The starting design is a 71-residue minibinder that sets two helices and their adjoining loops against a RapZ C-terminal domain-containing protein from unclassified Candidatus Melainabacteria. All structures and outcomes here are computed, so any statement about binding is a prediction from a modeled interface, not a measurement.

Target: MIIELVSFAFKNGDSPNCNYLIDVRFLNNPYYVQELKPLCGLDKDVIGFFKDNRDAQQFLKELYKWITYIIEANKKAKKEKIIIAIGCTGGQHRSPYIAECLGNHIVKKKLVSELTIYHTLLKKYNVAVTT

Starting binder: GREFSPEEREARVSGLSRAFARLRGRDLKEFSPEEFASAAMNFYLVSRVLLGEEEARRRVEEAVREYRELQ

Backbone model:
Amino acid sequence: MIIELVSFAFKNGDSPNCNYLIDVRFLNNPYYVQELKPLCGLDKDVIGFFKDNRDAQQFLKELYKWITYIIEANKKAKKEKIIIAIGCTGGQHRSPYIAECLGNHIVKKKLVSELTIYHTLLKKYNVAVTT
Amino acid sequence: GREFSPEEREARVSGLSRAFARLRGRDLKEFSPEEFASAAMNFYLVSRVLLGEEEARRRVEEAVREYRELQ
């Protein structure tokens, strides 16, 4: 099974074509912290902001349980690929952070044979292949 | 601090519920069962974090009932 993760910005219009849409706009927004505003969700200080945020960490725990369930359900349905879109307003901080965390979890736990992550606002693309 | 007040938590859940109903510029009644299930799961995950499991379950069950009545 192949998983594609795509982080995007709601301000830029419609979500990408996807099987699952995860809206993370409920999270505290680092954009309003002066030092974090020019950074992105992959930068150390933004990662630290979210690691110190209880709701963000609790959401990630719930998301990790959800992805295991979704992978099992889609394997039973004989789906070869699923696309998961993760969105926040700006696409710069919250959604890239969550997408990267989810992707790292999927790779670390070897849940699928191939994972891609595309951060549309950051124009960053990662591929991981597992056996 | 970094923690949301109960009022802020409620506002964010209510905001997601409204965004849920208008995702992609469509009314809830126009969602396919698959689209609704995906949106309801996101709503459940967020509500669980902000309001706790019991309240999240209650709100998702209400959303499911509302969706079924619109079909």
């Amino acid at each position: 099974m192949i998983i594609e993760l795509v982080s995007f910005a709601f301000k830029n219009g419609d979500s990408p074509n996807c099987n699952y849409l995860i809206d993370v706009r409920f999270l505290n927004n680092p954009y309003y912290v002066q030092e974090l505003k020019p950074l992105c969700g992959l930068d150390k200080d933004v990662i630290g902001f979210f690691k110190d945020n209880r709701d963000a960490q609790q959401f990630l725990k719930e998301l990790y349980k959800w992805i295991t369930y979704i992978i099992e359900a889609n394997k039973k349905a004989k789906k070869e690929k699923i696309i998961i879109a993760i969105g926040c307003t700006g696409g710069q901080h919250r959604s890239p952070y969550i997408a990267e965390c989810l992707g790292n979890h999927i790779v670390k736990k070897k849940l699928v044979s191939e994972l891609t992550i595309y951060h549309t606002l950051l124009k960053k693309y990662n591929v991981a292949v597992t056996t | 601090g970094r923690e949301f007040s109960p009022e802020e938590r409620e506002a964010r859940v209510s905001g997601l519920s409204r965004a849920f109903a208008r995702l992609r510029g469509r009314d809830l009644k126009e969602f396919s069962p698959e689209e609704f299930a995906s949106a309801a799961m996101n709503f459940y995950l967020v509500s669980r974090v902000l309001l706790g499991e019991e309240e999240a379950r209650r709100r998702v069950e209400e959303a499911v009932r509302e969706y079924r009545e619109l079909q």

The binder's first helix lies by the target's Asp23, Phe26 and Asp55. Its second spans a target strand at Ile22 and Asp23 and a target helix that includes Phe59, Glu62 and Trp66. Each round makes substitutions in the binder and is compared with the current lead, the best design so far.

## Round 1

Leu50, in the second helix, rests against the target's Phe26. What comes of changing leucine 50 to phenylalanine?

The variant ranks far worse, and the model cannot place it reliably. The rigid ring is probably too bulky for this spot.

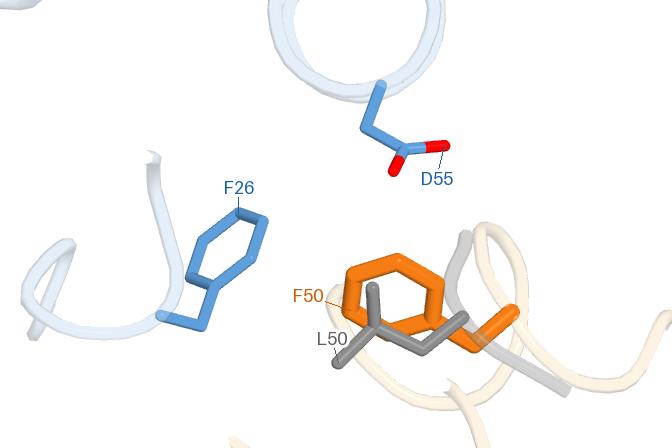
Leucine 50 to phenylalanine near the target's Phe26 and Asp55, with the old side chain gray, the new one orange and target residues blue. Throughout, dashed lines are the polar contacts of just the one model drawn; only those that persist from model to model count as bonds in the text.

## Round 2

Asn42, also in the second helix, touches the target's Ile22 and Asp23 and hydrogen-bonds to the Asp23 backbone. How does asparagine 42 to histidine fare?

It ranks worse. Histidine keeps those contacts and a few others appear, but the binder's Leu45 leaves the target's Glu62. The larger ring may shift the helix.

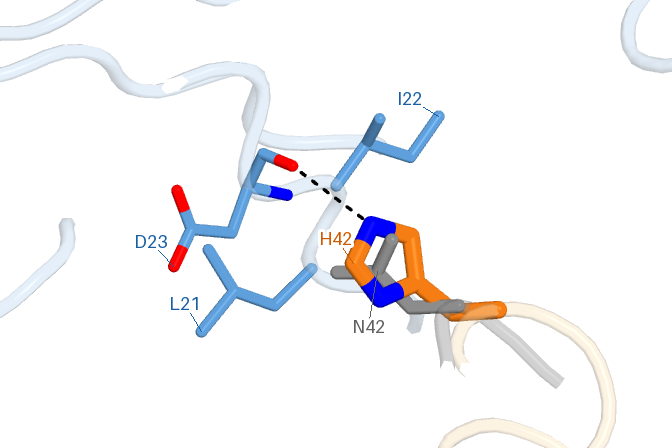
Asparagine 42 to histidine beside the target's Leu21, Ile22 and Asp23.

## Round 3

Gly1, at the binder's tip, has no lasting contact with the target. What does glycine 1 to serine do?

The design ranks better and becomes the current lead. Serine nestles against the target's Asn28, Phe49 and Asn53 and hydrogen-bonds to Asn53, so a small polar side chain seems to anchor a loose end.

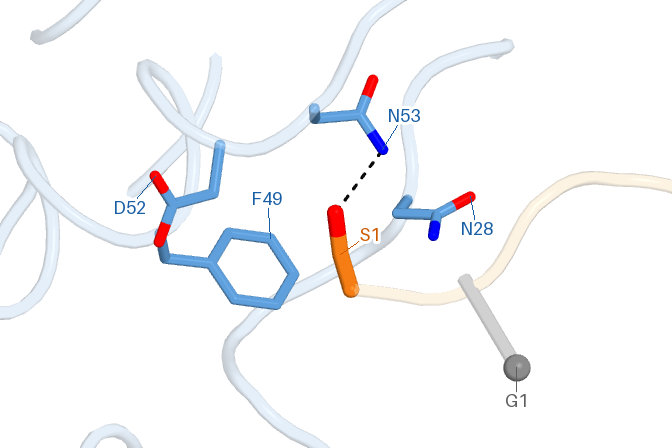
Glycine 1 to serine, overlaid near the target's Asn28, Phe49, Asp52 and Asn53.

## Round 4

Phe4, in the opening loop, leans on the target's Asn28, while Asn42 holds the target's Asp23 backbone. What follows from phenylalanine 4 to tyrosine with asparagine 42 to valine?

The pair ranks far worse, with no dependable pose. Valine's side chain cannot hydrogen-bond, a plausible cause, but this round cannot separate the substitutions.

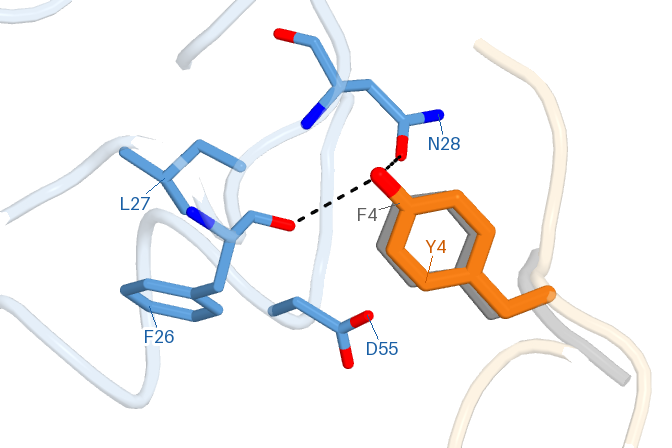
Phenylalanine 4 to tyrosine near the target's Phe26, Leu27 and Asn28.

## Round 5

The binder's Leu16 meets the target's Asp23, Met41 meets Trp66, and Leu45 meets Phe59, Glu62 and Trp66. How do leucine 16 to isoleucine, methionine 41 to arginine and leucine 45 to proline fare together?

They rank far worse and leave the pose uncertain. Proline tends to break helices and arginine brings charge to a hydrophobic patch, though neither can be singled out.

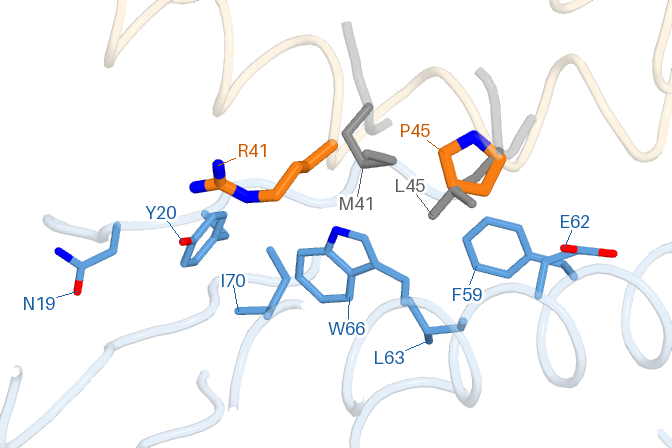
Leucine 45 to proline and methionine 41 to arginine, overlaid near the target's Phe59, Glu62 and Trp66.

## Round 6

Leu50 still lies against the target's Phe26. What about leucine 50 to valine?

This ranks far worse. Valine reaches Phe26, but the binder's Ser1 and Arg24 lose hydrogen bonds to the target's Asn53 and Ser15. With phenylalanine also doing poorly, the site appears to need leucine's size and shape.

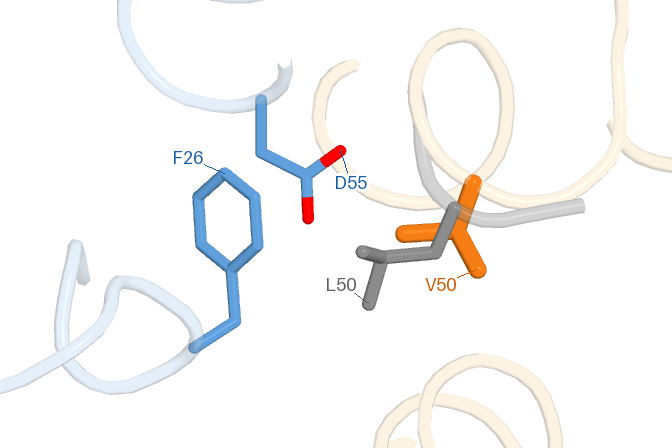
Leucine 50 to valine near the target's Phe26 and Asp55.

## Round 7

Phe4 touches the target's Asn28. In the second helix, Ser38 hydrogen-bonds to the target's Leu21 backbone, and Arg48 forms a salt bridge with its Glu62 while lying near its like-charged Lys65. Where do phenylalanine 4 to tyrosine, serine 38 to valine and arginine 48 to asparagine take the design?

It ranks better, and all three are carried forward. Tyr4 hydrogen-bonds to the target's Asn28 and to the backbone of Phe26 and Asn28. Val38 lies against the target's Tyr20, and Asn48 hydrogen-bonds to Glu62 without placing a charge near Lys65. The binder's Met41 trades Trp66 for Tyr20 and Ile70. Any of these may contribute.

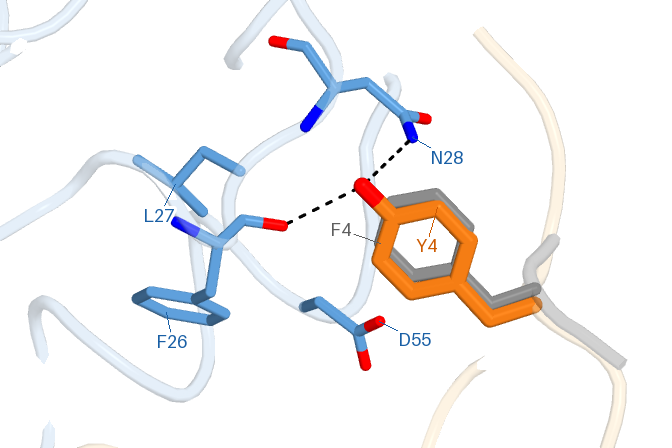
Phenylalanine 4 to tyrosine beside the target's Phe26, Leu27 and Asn28.

## Round 8

Asn48 now hydrogen-bonds to the target's Glu62. What is the effect of asparagine 48 to lysine?

The ranking is about the same, so asparagine stays. Lysine restores the salt bridge with Glu62 but also the positive charge near the target's Lys65, and the effects may cancel.

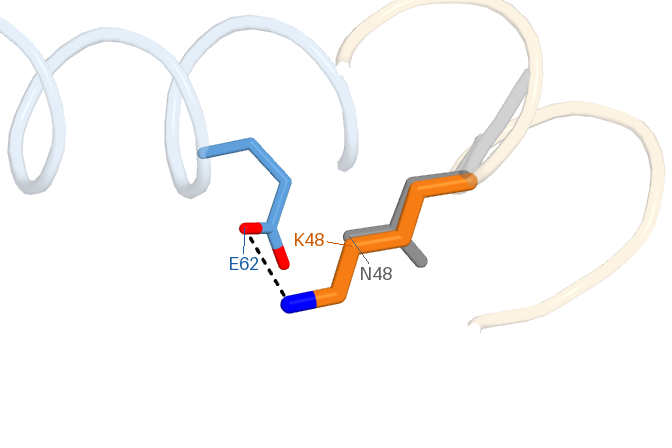
Asparagine 48 to lysine beside the target's Glu62.

## Round 9

Asn42 still sits against the target's Ile22 and Asp23, bonded to the Asp23 backbone. How does asparagine 42 to valine do alone?

It ranks far worse and yields no trustworthy pose, which is enough to account for round 4. Valine loses the hydrogen bond, while histidine kept it and suffered less, suggesting that both the bond and asparagine's compact shape matter.

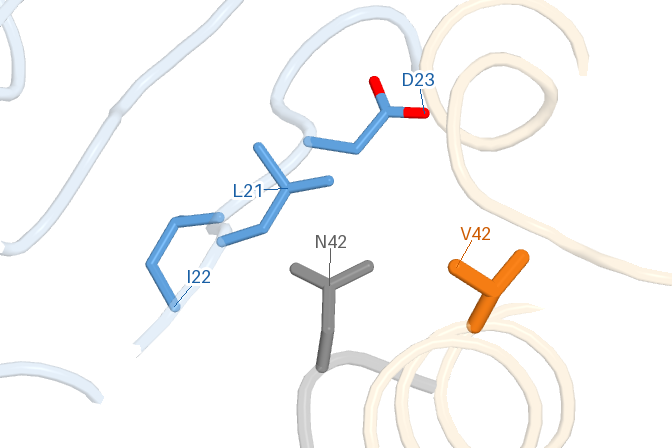
Asparagine 42 to valine, overlaid near the target's Leu21, Ile22 and Asp23.

## Round 10

Leu16, in the first helix, touches the target's Asp23. What happens with leucine 16 to serine?

The result ranks worse. Serine makes no persistent contact and is probably too short to fill the space, even though it is polar like the nearby aspartate.

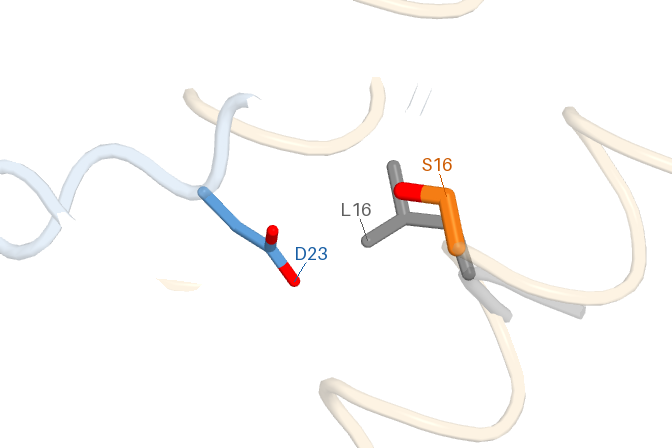
Leucine 16 to serine near the target's Asp23.

## Round 11

Arg12, in the first helix, now only grazes the target's Phe26, and Asn42 bonds to its Asp23 backbone. How do arginine 12 to glutamine and asparagine 42 to threonine compare?

Together they rank far worse. Gln12 settles against Phe26, but Thr42 gives up Ile22 and Asp23 and merely brushes the target's Leu21. Threonine is branched like valine, making it the likelier cause, though it is not tested alone.

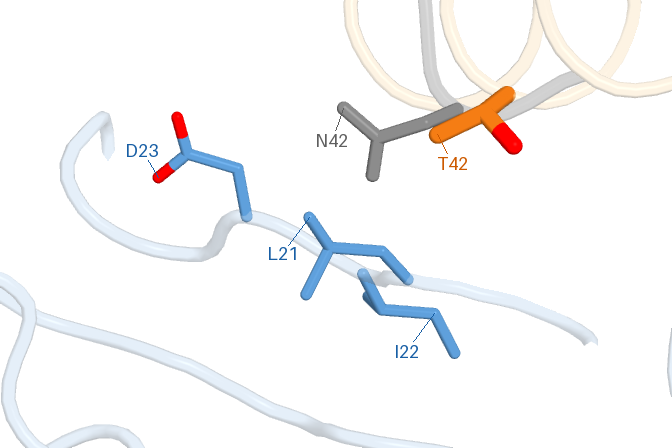
Asparagine 42 to threonine near the target's Leu21, Ile22 and Asp23.

## Round 12

The binder's Arg9 forms a salt bridge with the target's Asp55, Arg12 skims Phe26, and Met41 lies on Tyr20 and Ile70. What results from arginine 9 to serine, arginine 12 to tyrosine and methionine 41 to aspartate?

The variant ranks far worse, with no convincing placement. Removing a salt bridge and putting an acid against hydrophobic side chains could both be costly, but their shares are unknown.

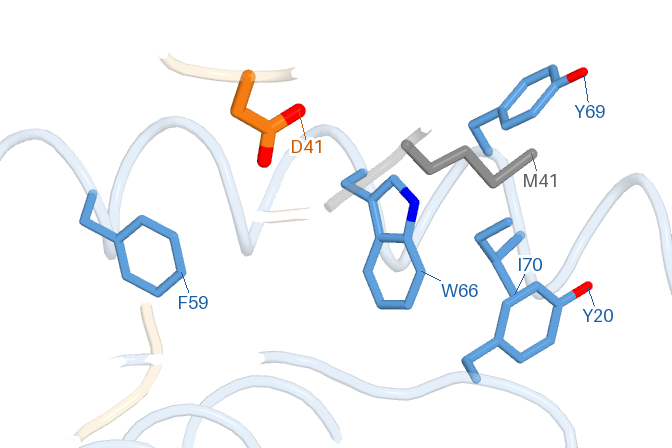
Methionine 41 to aspartate, overlaid near the target's Tyr20, Trp66 and Ile70.

## Round 13

In the first helix, Arg12 lightly touches the target's Phe26, as Ala19 does its Arg25. What do arginine 12 to lysine and alanine 19 to serine bring?

This pair ranks better and joins the current lead. Lys12 lies against Phe26, while Ser19 has no stable contact. Lysine's flexible chain may suit the ring, but the credit cannot be divided, and the binder's Ser1 and Leu23 each lose an interaction.

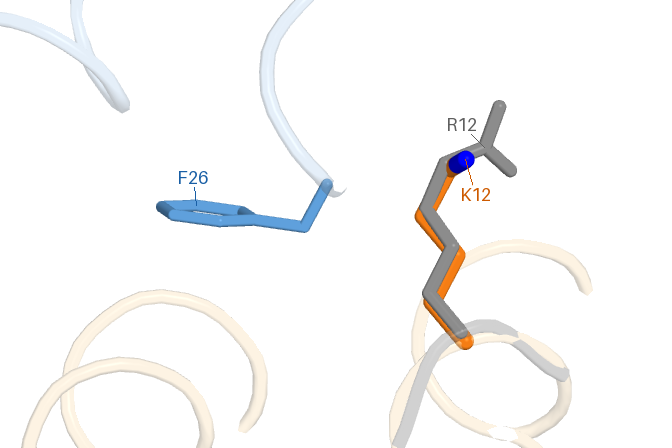
Arginine 12 to lysine beside the target's Phe26.

## Round 14

Leu50 now shares the target's Phe26 with Lys12. How does leucine 50 to valine fare in this setting?

Again it ranks far worse. Valine keeps touching Phe26, and Lys12 gains a hydrogen bond to its backbone, but the binder's Ser1 and Arg2 lose their hold. The shorter side chain may change how the whole binder sits.

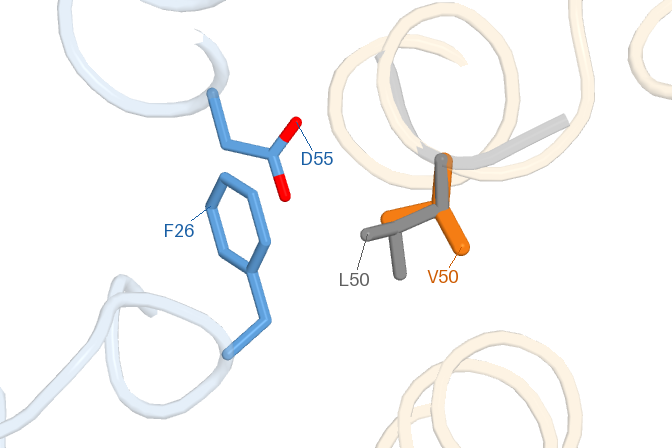
Leucine 50 to valine beside the target's Phe26 and Asp55.

## Round 15

Ser1 touches the target's Phe49 and Asn53, and Tyr4 lies on and hydrogen-bonds to its Phe26 and Asn28. What comes of serine 1 to glutamate with tyrosine 4 to isoleucine?

The design ranks far worse. Glu1 finds no regular partner, and Ile4 only brushes the target's Asp55. Despite new contacts elsewhere, the opening loop seems to lose its anchors through one substitution or both.

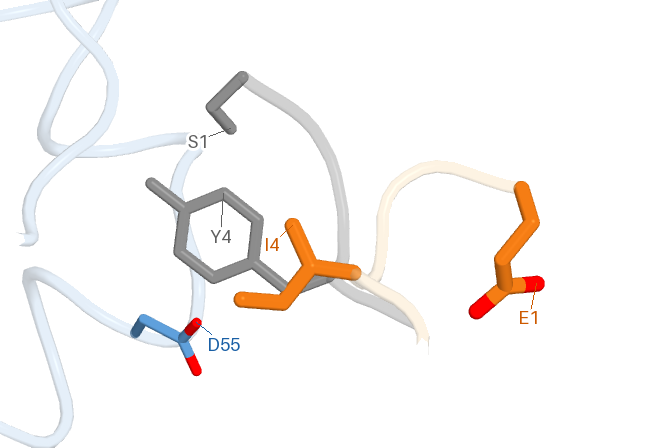
Serine 1 to glutamate and tyrosine 4 to isoleucine, overlaid with the target's Asp55.

## Round 16

The binder's Phe20, in the first helix, makes no consistent contact with the target. What does phenylalanine 20 to leucine do?

It ranks better, and leucine is kept. Leu20 makes no steady contact either, though the binder's Arg24 gains a hydrogen bond to the target's Pro16 backbone and Val49 leaves Phe26. The contacts do not clearly explain the gain, which may come from packing within the binder.

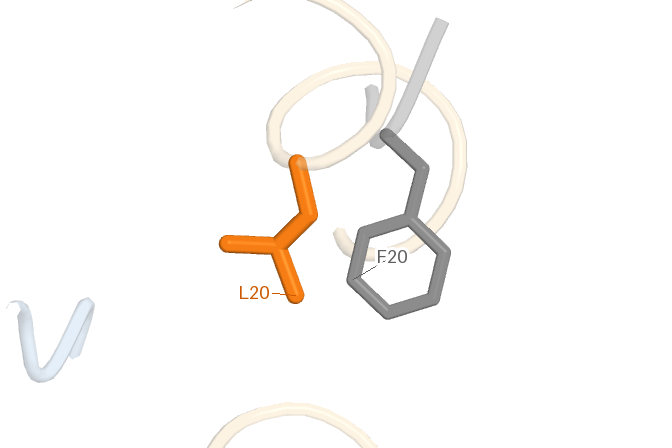
Phenylalanine 20 to leucine, with no target residue close enough to draw.

## Round 17

Val38 rests on the target's Tyr20. How does valine 38 to asparagine rank?

It ranks worse. Asparagine keeps Tyr20 and adds a hydrogen bond to the target's Asn19 backbone, but the binder's Met41 slips from Tyr20 and Ile70 back to Trp66. Hydrophobic packing seems worth more here than an extra hydrogen bond.

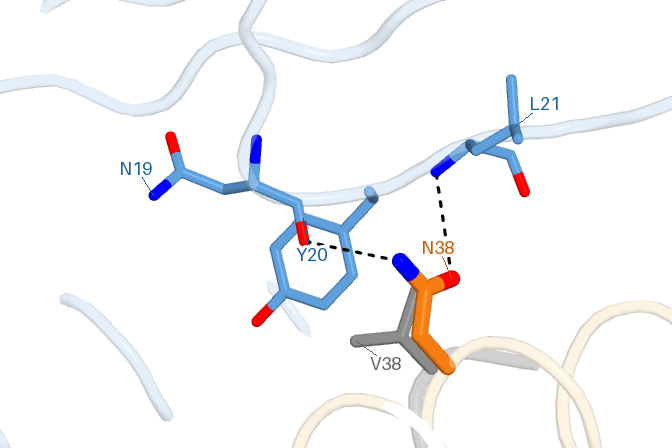
Valine 38 to asparagine beside the target's Asn19, Tyr20 and Leu21.

## Round 18

Ser1 holds the target's Phe49 and Asn53, and Tyr4 its Phe26 and Asn28. Arg24, in a binder loop, touches the target's Asp14 and hydrogen-bonds to the backbone of Ser15 and Pro16. What follows from serine 1 to glycine, tyrosine 4 to phenylalanine and arginine 24 to tyrosine?

The combination ranks far worse. Gly1 just skims the target's Asp52 and Asn53, Phe4 retains only its contact with Asn28, and Tyr24 has no firm partner. All three positions lose hydrogen bonds, which probably explains the drop collectively.

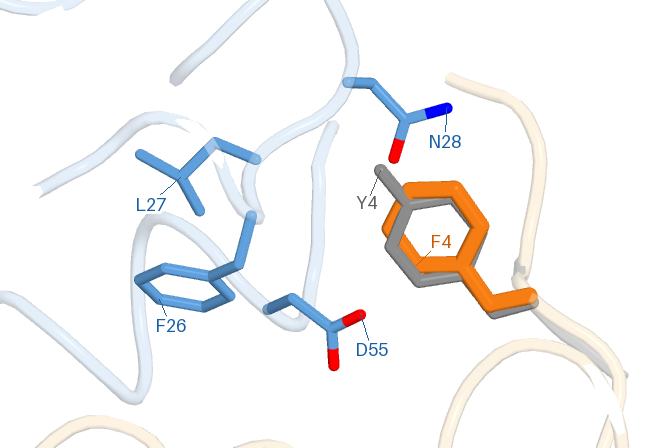
Tyrosine 4 to phenylalanine near the target's Phe26, Leu27 and Asn28.

## Round 19

The backbone of the binder's Arg2 hydrogen-bonds to the target's Asn28, Leu16 touches Asp23, and Val49 sits among Asp55, Gln58 and Phe59. How do arginine 2 to glutamate, leucine 16 to tyrosine and valine 49 to phenylalanine fare?

They rank far worse, and no reliable pose emerges. The new rings may crowd the interface, but no single substitution can be blamed.

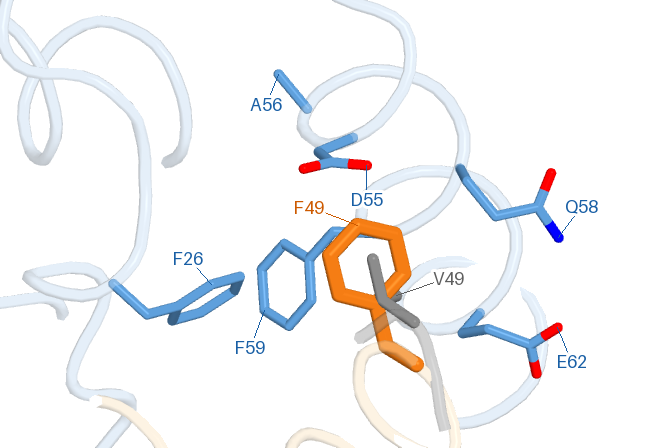
Valine 49 to phenylalanine near the target's Asp55, Gln58 and Phe59.

## The final design

The best design overall comes from round 16 and ranks far better than the start, with a confidently predicted interface. It carries Ser1, Tyr4, Lys12, Ser19, Leu20, Val38 and Asn48.

Final binder: SREYSPEEREAKVSGLSRSLARLRGRDLKEFSPEEFAVAAMNFYLVSNVLLGEEEARRRVEEAVREYRELQ

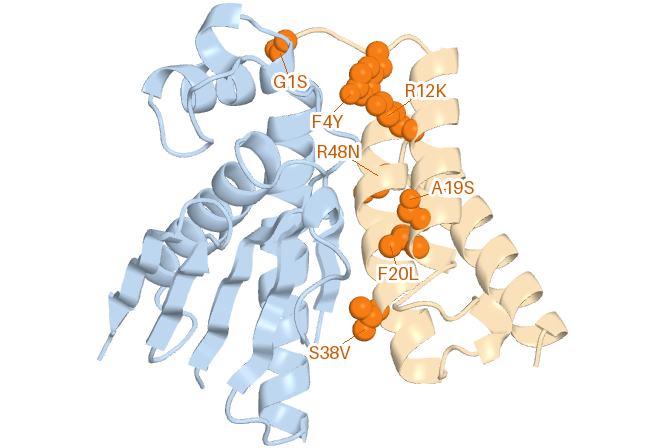
The final complex, with the target pale blue, the binder pale orange and side chains that differ from the start as orange spheres.

## What this target wants

The predictions favor a closely fitted second helix. Binder position 42 needs asparagine's compact hydrogen bond to the target's Asp23 backbone, and position 50 needs leucine against Phe26. Valine at 38 and leucine at 16 do better than the polar replacements tried alone. The binder's Met41, Leu45, Val46 and Val49 complete the hydrophobic face, though none is tested singly. Opposite the target's Glu62, asparagine and lysine serve about equally at 48.

At the edges, the predictions favor serine at binder position 1 and, with less direct evidence, tyrosine at 4 by the target's Phe26 and Asn28, lysine at 12 on Phe26, and arginines at 9 and 24 for Asp55 and the Ser15 loop. Leucine is preferred to phenylalanine at 20, away from direct contact.

The predictions argue against resizing Leu50, putting branched or bulky residues at 42, and stripping hydrogen bonds from the loops. Charge at 41, proline at 45 and rings at 16 or 49 also look risky, although they appear only alongside other substitutions.